The target is RNA polymerase subunit sigma-70.

Target sequence: MDLQATYDYLMRIRKTEYAIKRKQLRCEELRSCLLPGAIRYDLDKVQTSPRDKLPEIMAKVDELEHQIEVLMQEKAMLIIEIGEAIEQLPDDNEKTVLTEFYIGRVSMKKVAALINYSPRRAYYFRKQGVIHLGEVLS

Starting minibinder sequence: MSFLEKMLEAVESSDSFYDAVARALKKSKDNKKNSSQAKFALLLAAQGERRLYIIVTKILVKKERQ

The two are predicted to dock like this:
């Protein structure tokens, strides 16, 4: 697997996480429209009341929650797959850096401190880890 | 009961995700080797994602039993 394809492979977890976050925010927005205070302040200026659309809003929330559940299961399967691939690497520093950065979402500054190396050296381990992971995935 | 099953039970029975994970790790520290499955559970605990942790751990428990 080439270098760019390996980076794209590692980013699949984060892409799924962004999709979940976006849908969670949309759920929060829809639920806030059902609050009595929000309804009274906003709807006095609008012809259509949220209570007239309550079943539609609740159905949209239910649909989004289902989509979130599906994405959470996809994220879980991706973490297991990608985590197991990373664990095949022979170098402990490469494994730790890839796991903490791509799965753990730890900043590279904190990852460097965790493994007791400079940030420059931690970035070196990350790049080498990605190259070697591409070889394992082949 | 496996390490993963013990961790899952602790998290599902507790209101505090972090405390449940910490207790389960203390109970298992003498007897556990470095398994990839336990490592994933620890990483998810570090993220604080209880729902994701439960899903991942259930998948891994199923894989253990096969």

All structures here are computed, as is every verdict on whether a swap strengthens, weakens or preserves binding; nothing is measured.

What happens when the binder's L52 becomes a serine, L52S? The predicted effect is negative. In the starting design this leucine, on helix 4, rests against M72, K75, A76 and I79 of a target helix. With serine, the binder has no reliably modelled placement, which suggests that a small polar side chain cannot cover this largely nonpolar patch. The starting design remains the incumbent, the best so far, on which each step builds.

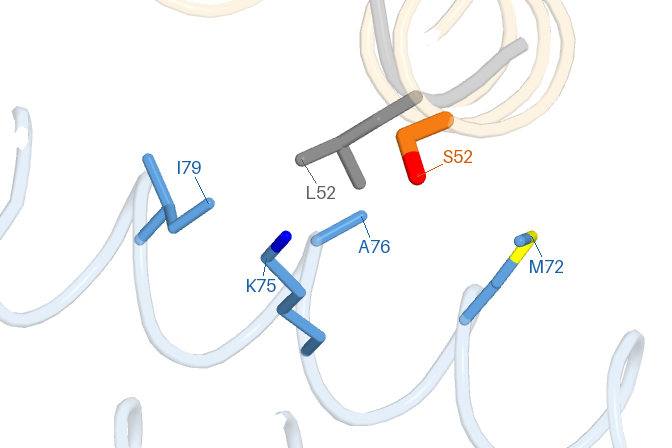
L52S beside target M72, K75, A76 and I79, with the old side chain in gray, the new one in orange and target residues in blue. Only one of the repeated predictions is pictured each time, with dashes for its possible hydrogen bonds; a bond that most other predictions lack is treated as absent in the text.

Would alanine serve in the same place, as L52A? This swap is computed to be unfavorable, and again the binder's position becomes uncertain. Alanine is nonpolar, so serine's polarity is unlikely to be the whole problem. The patch seems to need leucine's reach as well.

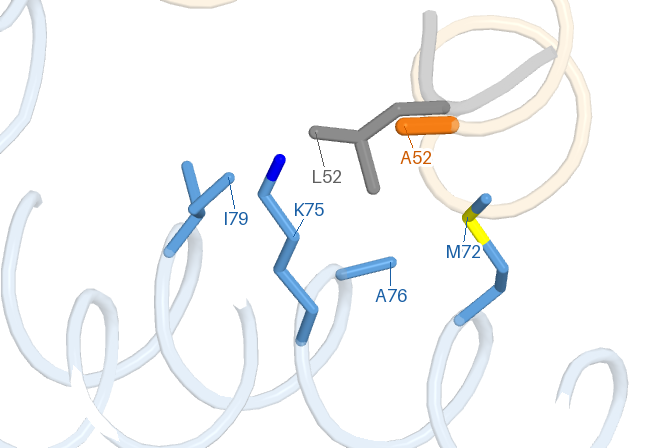
L52A with target M72, K75, A76 and I79.

How does Q47M, on binder helix 3, fare? Predicted binding is essentially unchanged, and the incumbent stays. Glutamine hydrogen-bonds to the backbone of target I103 and lies against G104, whereas methionine only grazes the two. Binder F40 gains a contact with target I79, which may offset the lost bond.

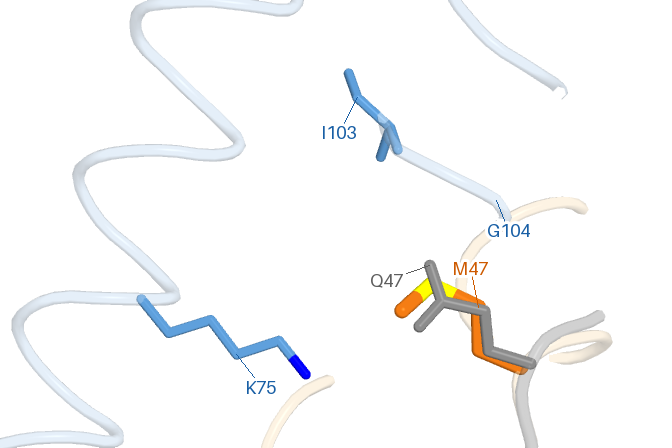
Q47M near target K75, I103 and G104.

What if helix 4 carries an aromatic ring, through V56Y? The swap is predicted to boost binding greatly, and this design becomes the incumbent. Valine touches target A76 and I80, while tyrosine lies against I79 and I80, plausibly giving those isoleucines a broader surface to meet. Nearby, binder F40 trades target G83 for I79, binder L52 leaves I79, and binder Q47 loses its bond to the target's I103 backbone.

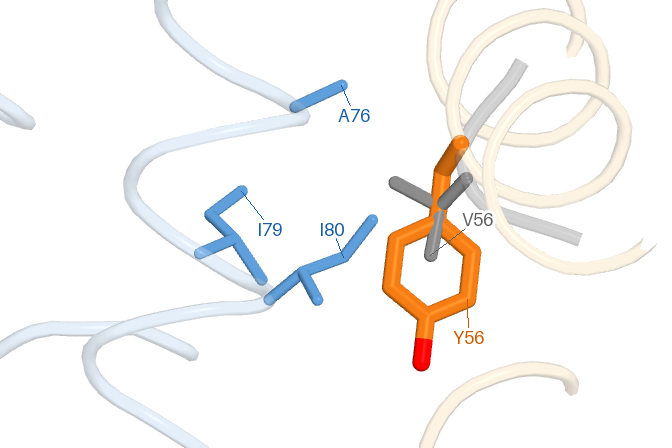
V56Y with target A76, I79 and I80.

With Y56 in place, does the isomer swap I59L on helix 4 matter? It is expected to reduce affinity sharply. Isoleucine contacts target I80, and leucine reaches A76 and M77 as well. The contacts do not explain the loss, but they show that touching more residues need not mean a better fit.

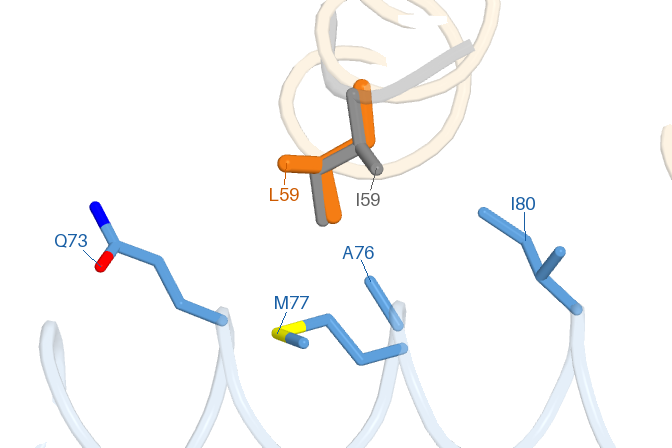
I59L among target Q73, A76, M77 and I80.

What does reversing a charge on helix 4 with K62E do? The predicted effect is strongly negative. Neither side chain keeps a lasting contact with the target, although binder F40 shifts from target I79 to G83 and binder Q47 regains its bond to target I103. The target helix carries several glutamates, so longer-range repulsion is one possible cause.

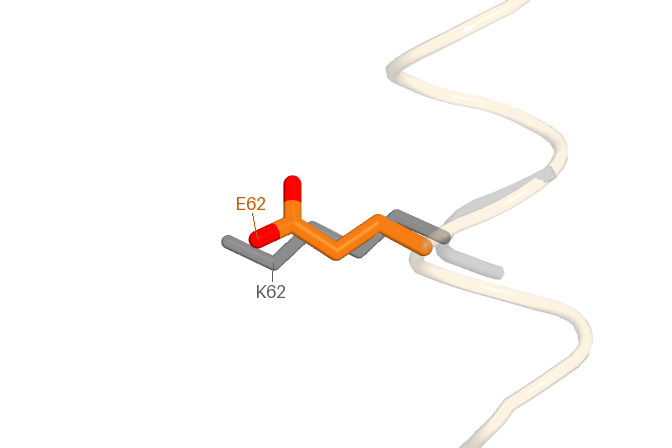
K62E, with no target residue close enough to be drawn.

Can helix 4 take another ring, through L60F? This step is computed to be highly unfavorable. Leucine sits against target I80, and with phenylalanine no dependable model of the complex emerges. Binder Y56 and I59 also meet that isoleucine, so there may be too little room for a rigid ring.

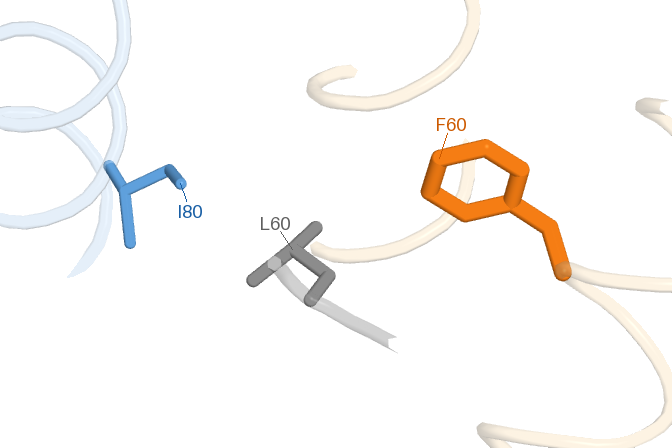
L60F laid onto the earlier design's pose, beside target I80.

Suppose the binder's tyrosine gives way to glutamate, Y56E: what follows? The swap is predicted to diminish binding severely. The ring that covers target I79 and I80 is gone, and the binder finds no clear placement. Burying a carboxylate against isoleucines would strip away its water without supplying a partner, a likely reason for the loss.

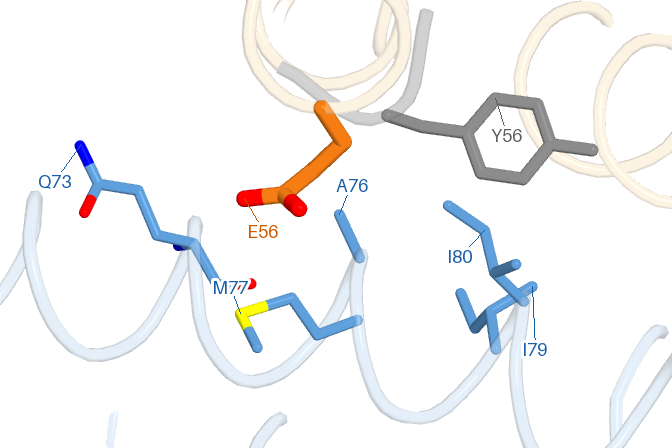
Y56E with target Q73, A76, M77, I79 and I80.

How about enlarging a ring on helix 3, with F40W? The computed result is very unfavorable. Phenylalanine spans target I79 and I103, which lie on different helices. Tryptophan keeps I103 but meets T99 in place of I79, so the larger ring may sit less well between those helices.

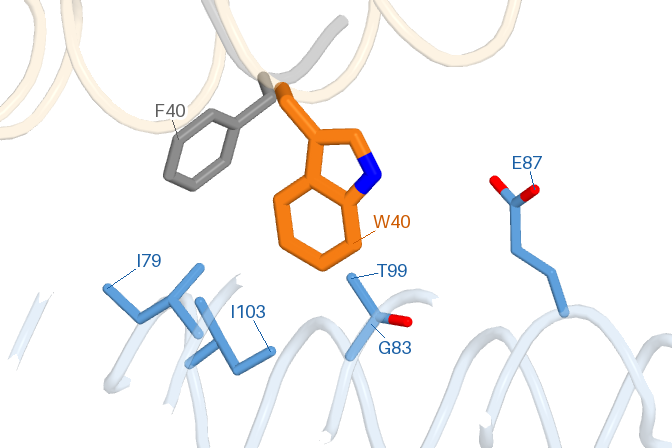
F40W amid target I79, G83, E87, T99 and I103.

What does an acidic residue do at binder position 52, as L52D? It is expected to reduce affinity by a wide margin. The incumbent's leucine contacts target K75 and A76, while the aspartate variant cannot be placed with confidence. A neighboring lysine might seem to invite an acid, but the site appears to favor nonpolar bulk.

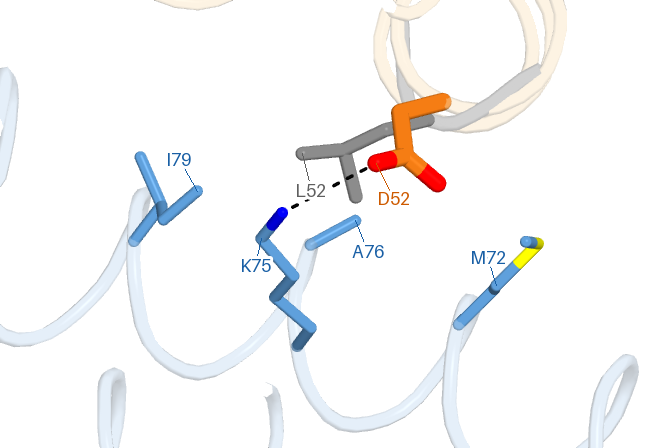
L52D beside target M72, K75, A76 and I79.

Could leucine stand in for the binder's tyrosine, in Y56L? The predicted effect is heavily negative. Leucine keeps target I79 and I80 and adds A76. Elsewhere, binder K39 forms a salt bridge with target E87, binder F40 reaches target G83, and binder Q47 bonds to the target's I103 backbone. These gains apparently cannot replace what tyrosine supplies.

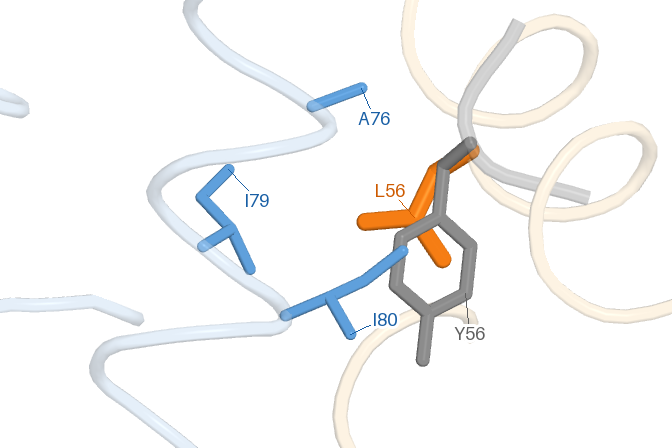
Y56L with target A76, I79 and I80.

Does L52S behave differently now that the binder carries Y56? It is again computed to be unfavorable. This time the binder adopts another pose: instead of meeting target K75 and A76 as leucine does, serine touches target I103 and hydrogen-bonds to its backbone. That bond belongs to a different arrangement, so it is no simple addition to the incumbent's interface.

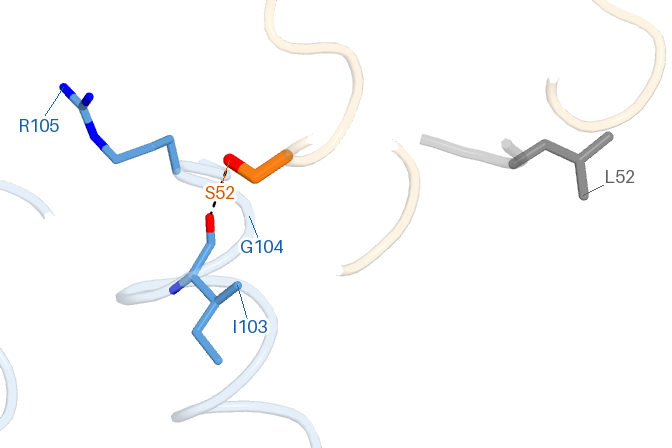
L52S with the old binder laid onto the new pose, near target I103, G104 and R105.

And how does L52A fare alongside Y56? It is predicted to diminish binding greatly. Without leucine against target K75 and A76, the modelled complex is unreliable. Serine, aspartate and alanine are all smaller and less hydrophobic than leucine, which supports reading this position as a nonpolar anchor.

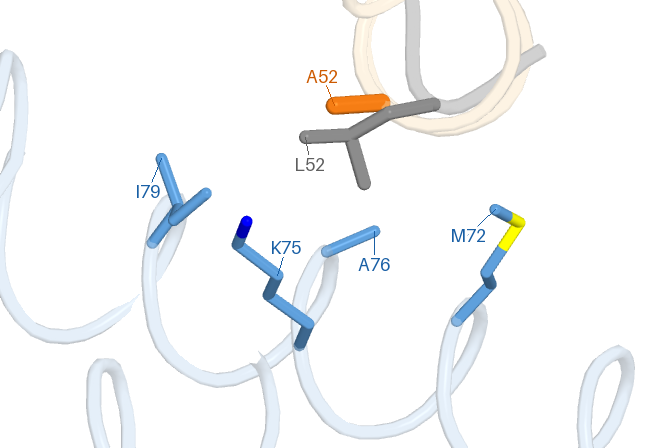
L52A laid onto the earlier design's pose, with target M72, K75, A76 and I79.

What if a hydrophobic residue replaces a charged one on helix 4, as in R51I? The predicted effect is strongly negative. In the incumbent, arginine makes salt bridges with target E65 and E69 while leaning on M72. With isoleucine, no trustworthy pose is found, probably because it has neither the length nor the charge to engage the glutamates.

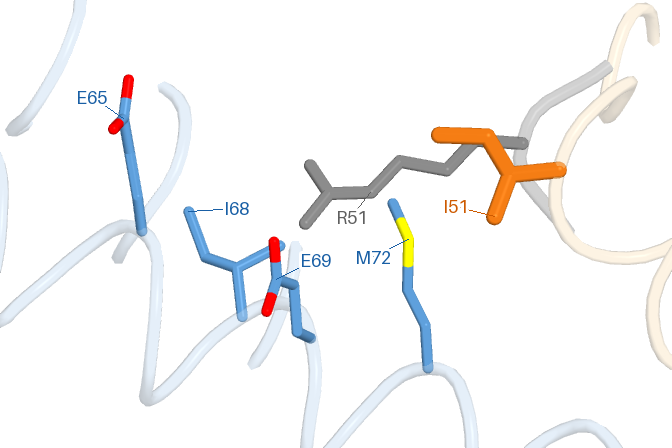
R51I near target E65, I68, E69 and M72.

What comes of removing only the binder tyrosine's hydroxyl, with Y56F? This swap is expected to reduce affinity steeply. Phenylalanine retains target I79 and I80 and adds A76, while binder S36 gains target E87 and binder F40 gains target G83 and T99. The hydroxyl seems to matter, but it shows no hydrogen bond to the target, so the reason remains open.

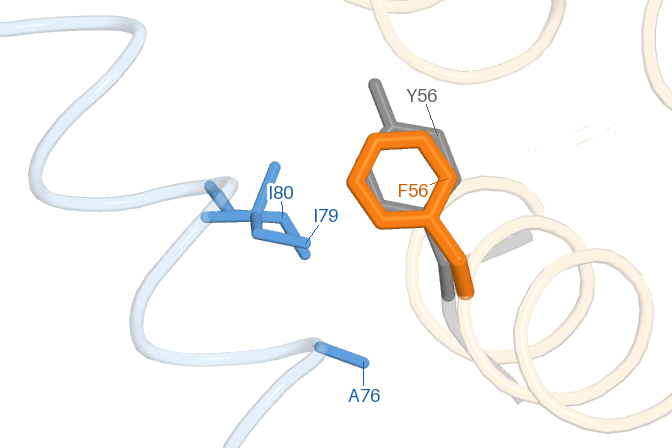
Y56F beside target A76, I79 and I80.

Would a branched side chain suit that position, as Y56I? The step is computed to be very unfavorable. Isoleucine touches target A76, I79 and I80. Binder L52 picks up target M72 and I79 and binder Q47 meets target G104, but binder F40 loses target I103. Valine, leucine, phenylalanine and isoleucine all touch A76 and all trail tyrosine, hinting that tyrosine seats the helix differently.

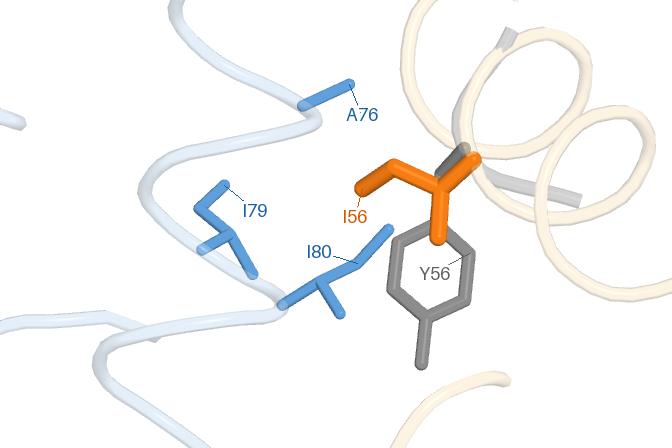
Y56I with target A76, I79 and I80.

What happens when I55L moves a side-chain branch on helix 4? It is predicted to diminish binding sharply. Both residues contact target M72 and Q73, but binder R51 loses its salt bridges to target E65 and E69, and contacts shift around binder F40 and I59. The cost may therefore arise at a neighbor, even though the swapped position keeps its partners.

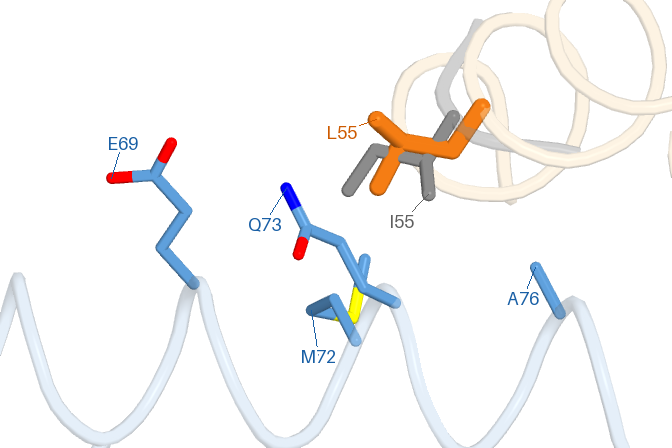
I55L among target E69, M72, Q73 and A76.

How does helix 3 respond to a glutamate, in L43E? The predicted effect is negative. Leucine lies against target G104, whereas glutamate comes close to target E100, where the like charges probably repel. Binder Q47 also loses a hydrogen bond to the target's G104 backbone. New contacts, including a hydrogen bond from binder Q37 to target E84, do not make up the difference.

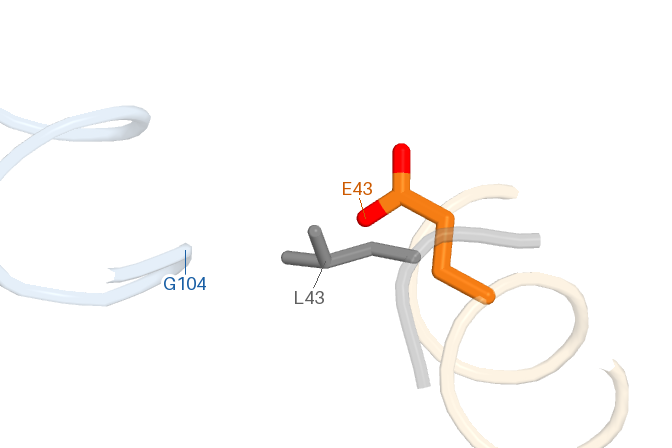
L43E beside target G104.

What about trading a ring on helix 4 for a small branched residue, Y53V? The swap is expected to enhance affinity greatly, and it joins Y56 in a new incumbent. Neither tyrosine nor valine here holds a stable contact with the target, so the effect is probably indirect, perhaps through how the binder's helices settle together. On helix 3, S36 now touches target E87, K39 forms a salt bridge with it, and F40 moves from target I79 to G83. Binder Q47 gives up its bond to the target's G104 backbone.

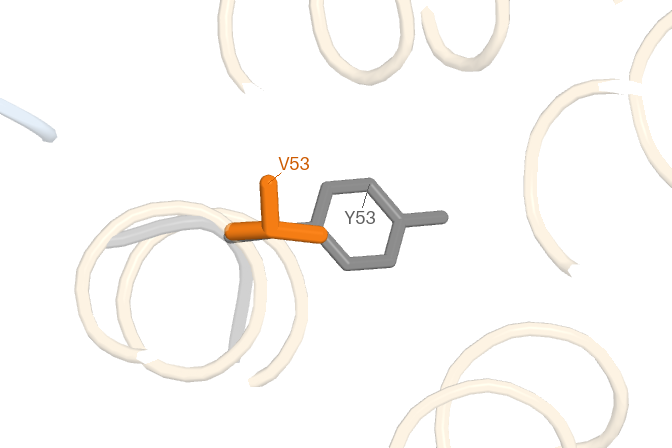
Y53V, with no target residue near enough to be drawn.

The best design of the series carries V56Y and Y53V. It is predicted to bind far better than the start, and its interface is modelled with confidence.

Final sequence: MSFLEKMLEAVESSDSFYDAVARALKKSKDNKKNSSQAKFALLLAAQGERRLVIIYTKILVKKERQ

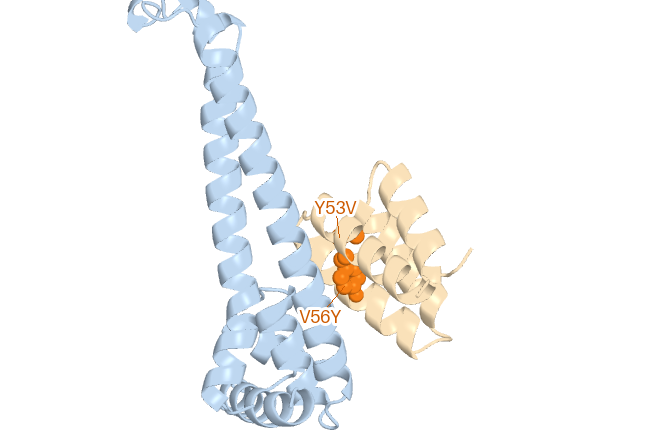
The whole final complex, with the target in pale blue, the binder in pale orange and the changed side chains, V53 and Y56, as orange spheres.

For this target, the predictions favor a binder whose helix 4 lays well-fitted, largely nonpolar side chains along the target helix from M72 to I80. They prefer leucine at binder position 52, against target M72, K75 and A76, and tyrosine at 56, over target I79 and I80. Shape matters around them, with isoleucine preferred at 55 and 59 and leucine at 60. Off the interface, valine is favored over tyrosine at 53.

On helix 3, the favored design sets F40 against target G83, E87, T99 and I103, L43 against target I103 and G104, and L44 against target I79. Binder Q47 bonds to the target backbone, though methionine does about as well in the starting design. Positive charges flank this core, with binder R51 pairing with target E65 and E69, and binder K39 with target E87.

The predictions argue against small residues at binder position 52, larger aromatics at 40 and 60, isoleucine in place of R51, and acids at 43, 52, 56 or 62. They also warn against assuming that a conservative swap is harmless, since I55L, I59L and Y56F each carry a large computed cost.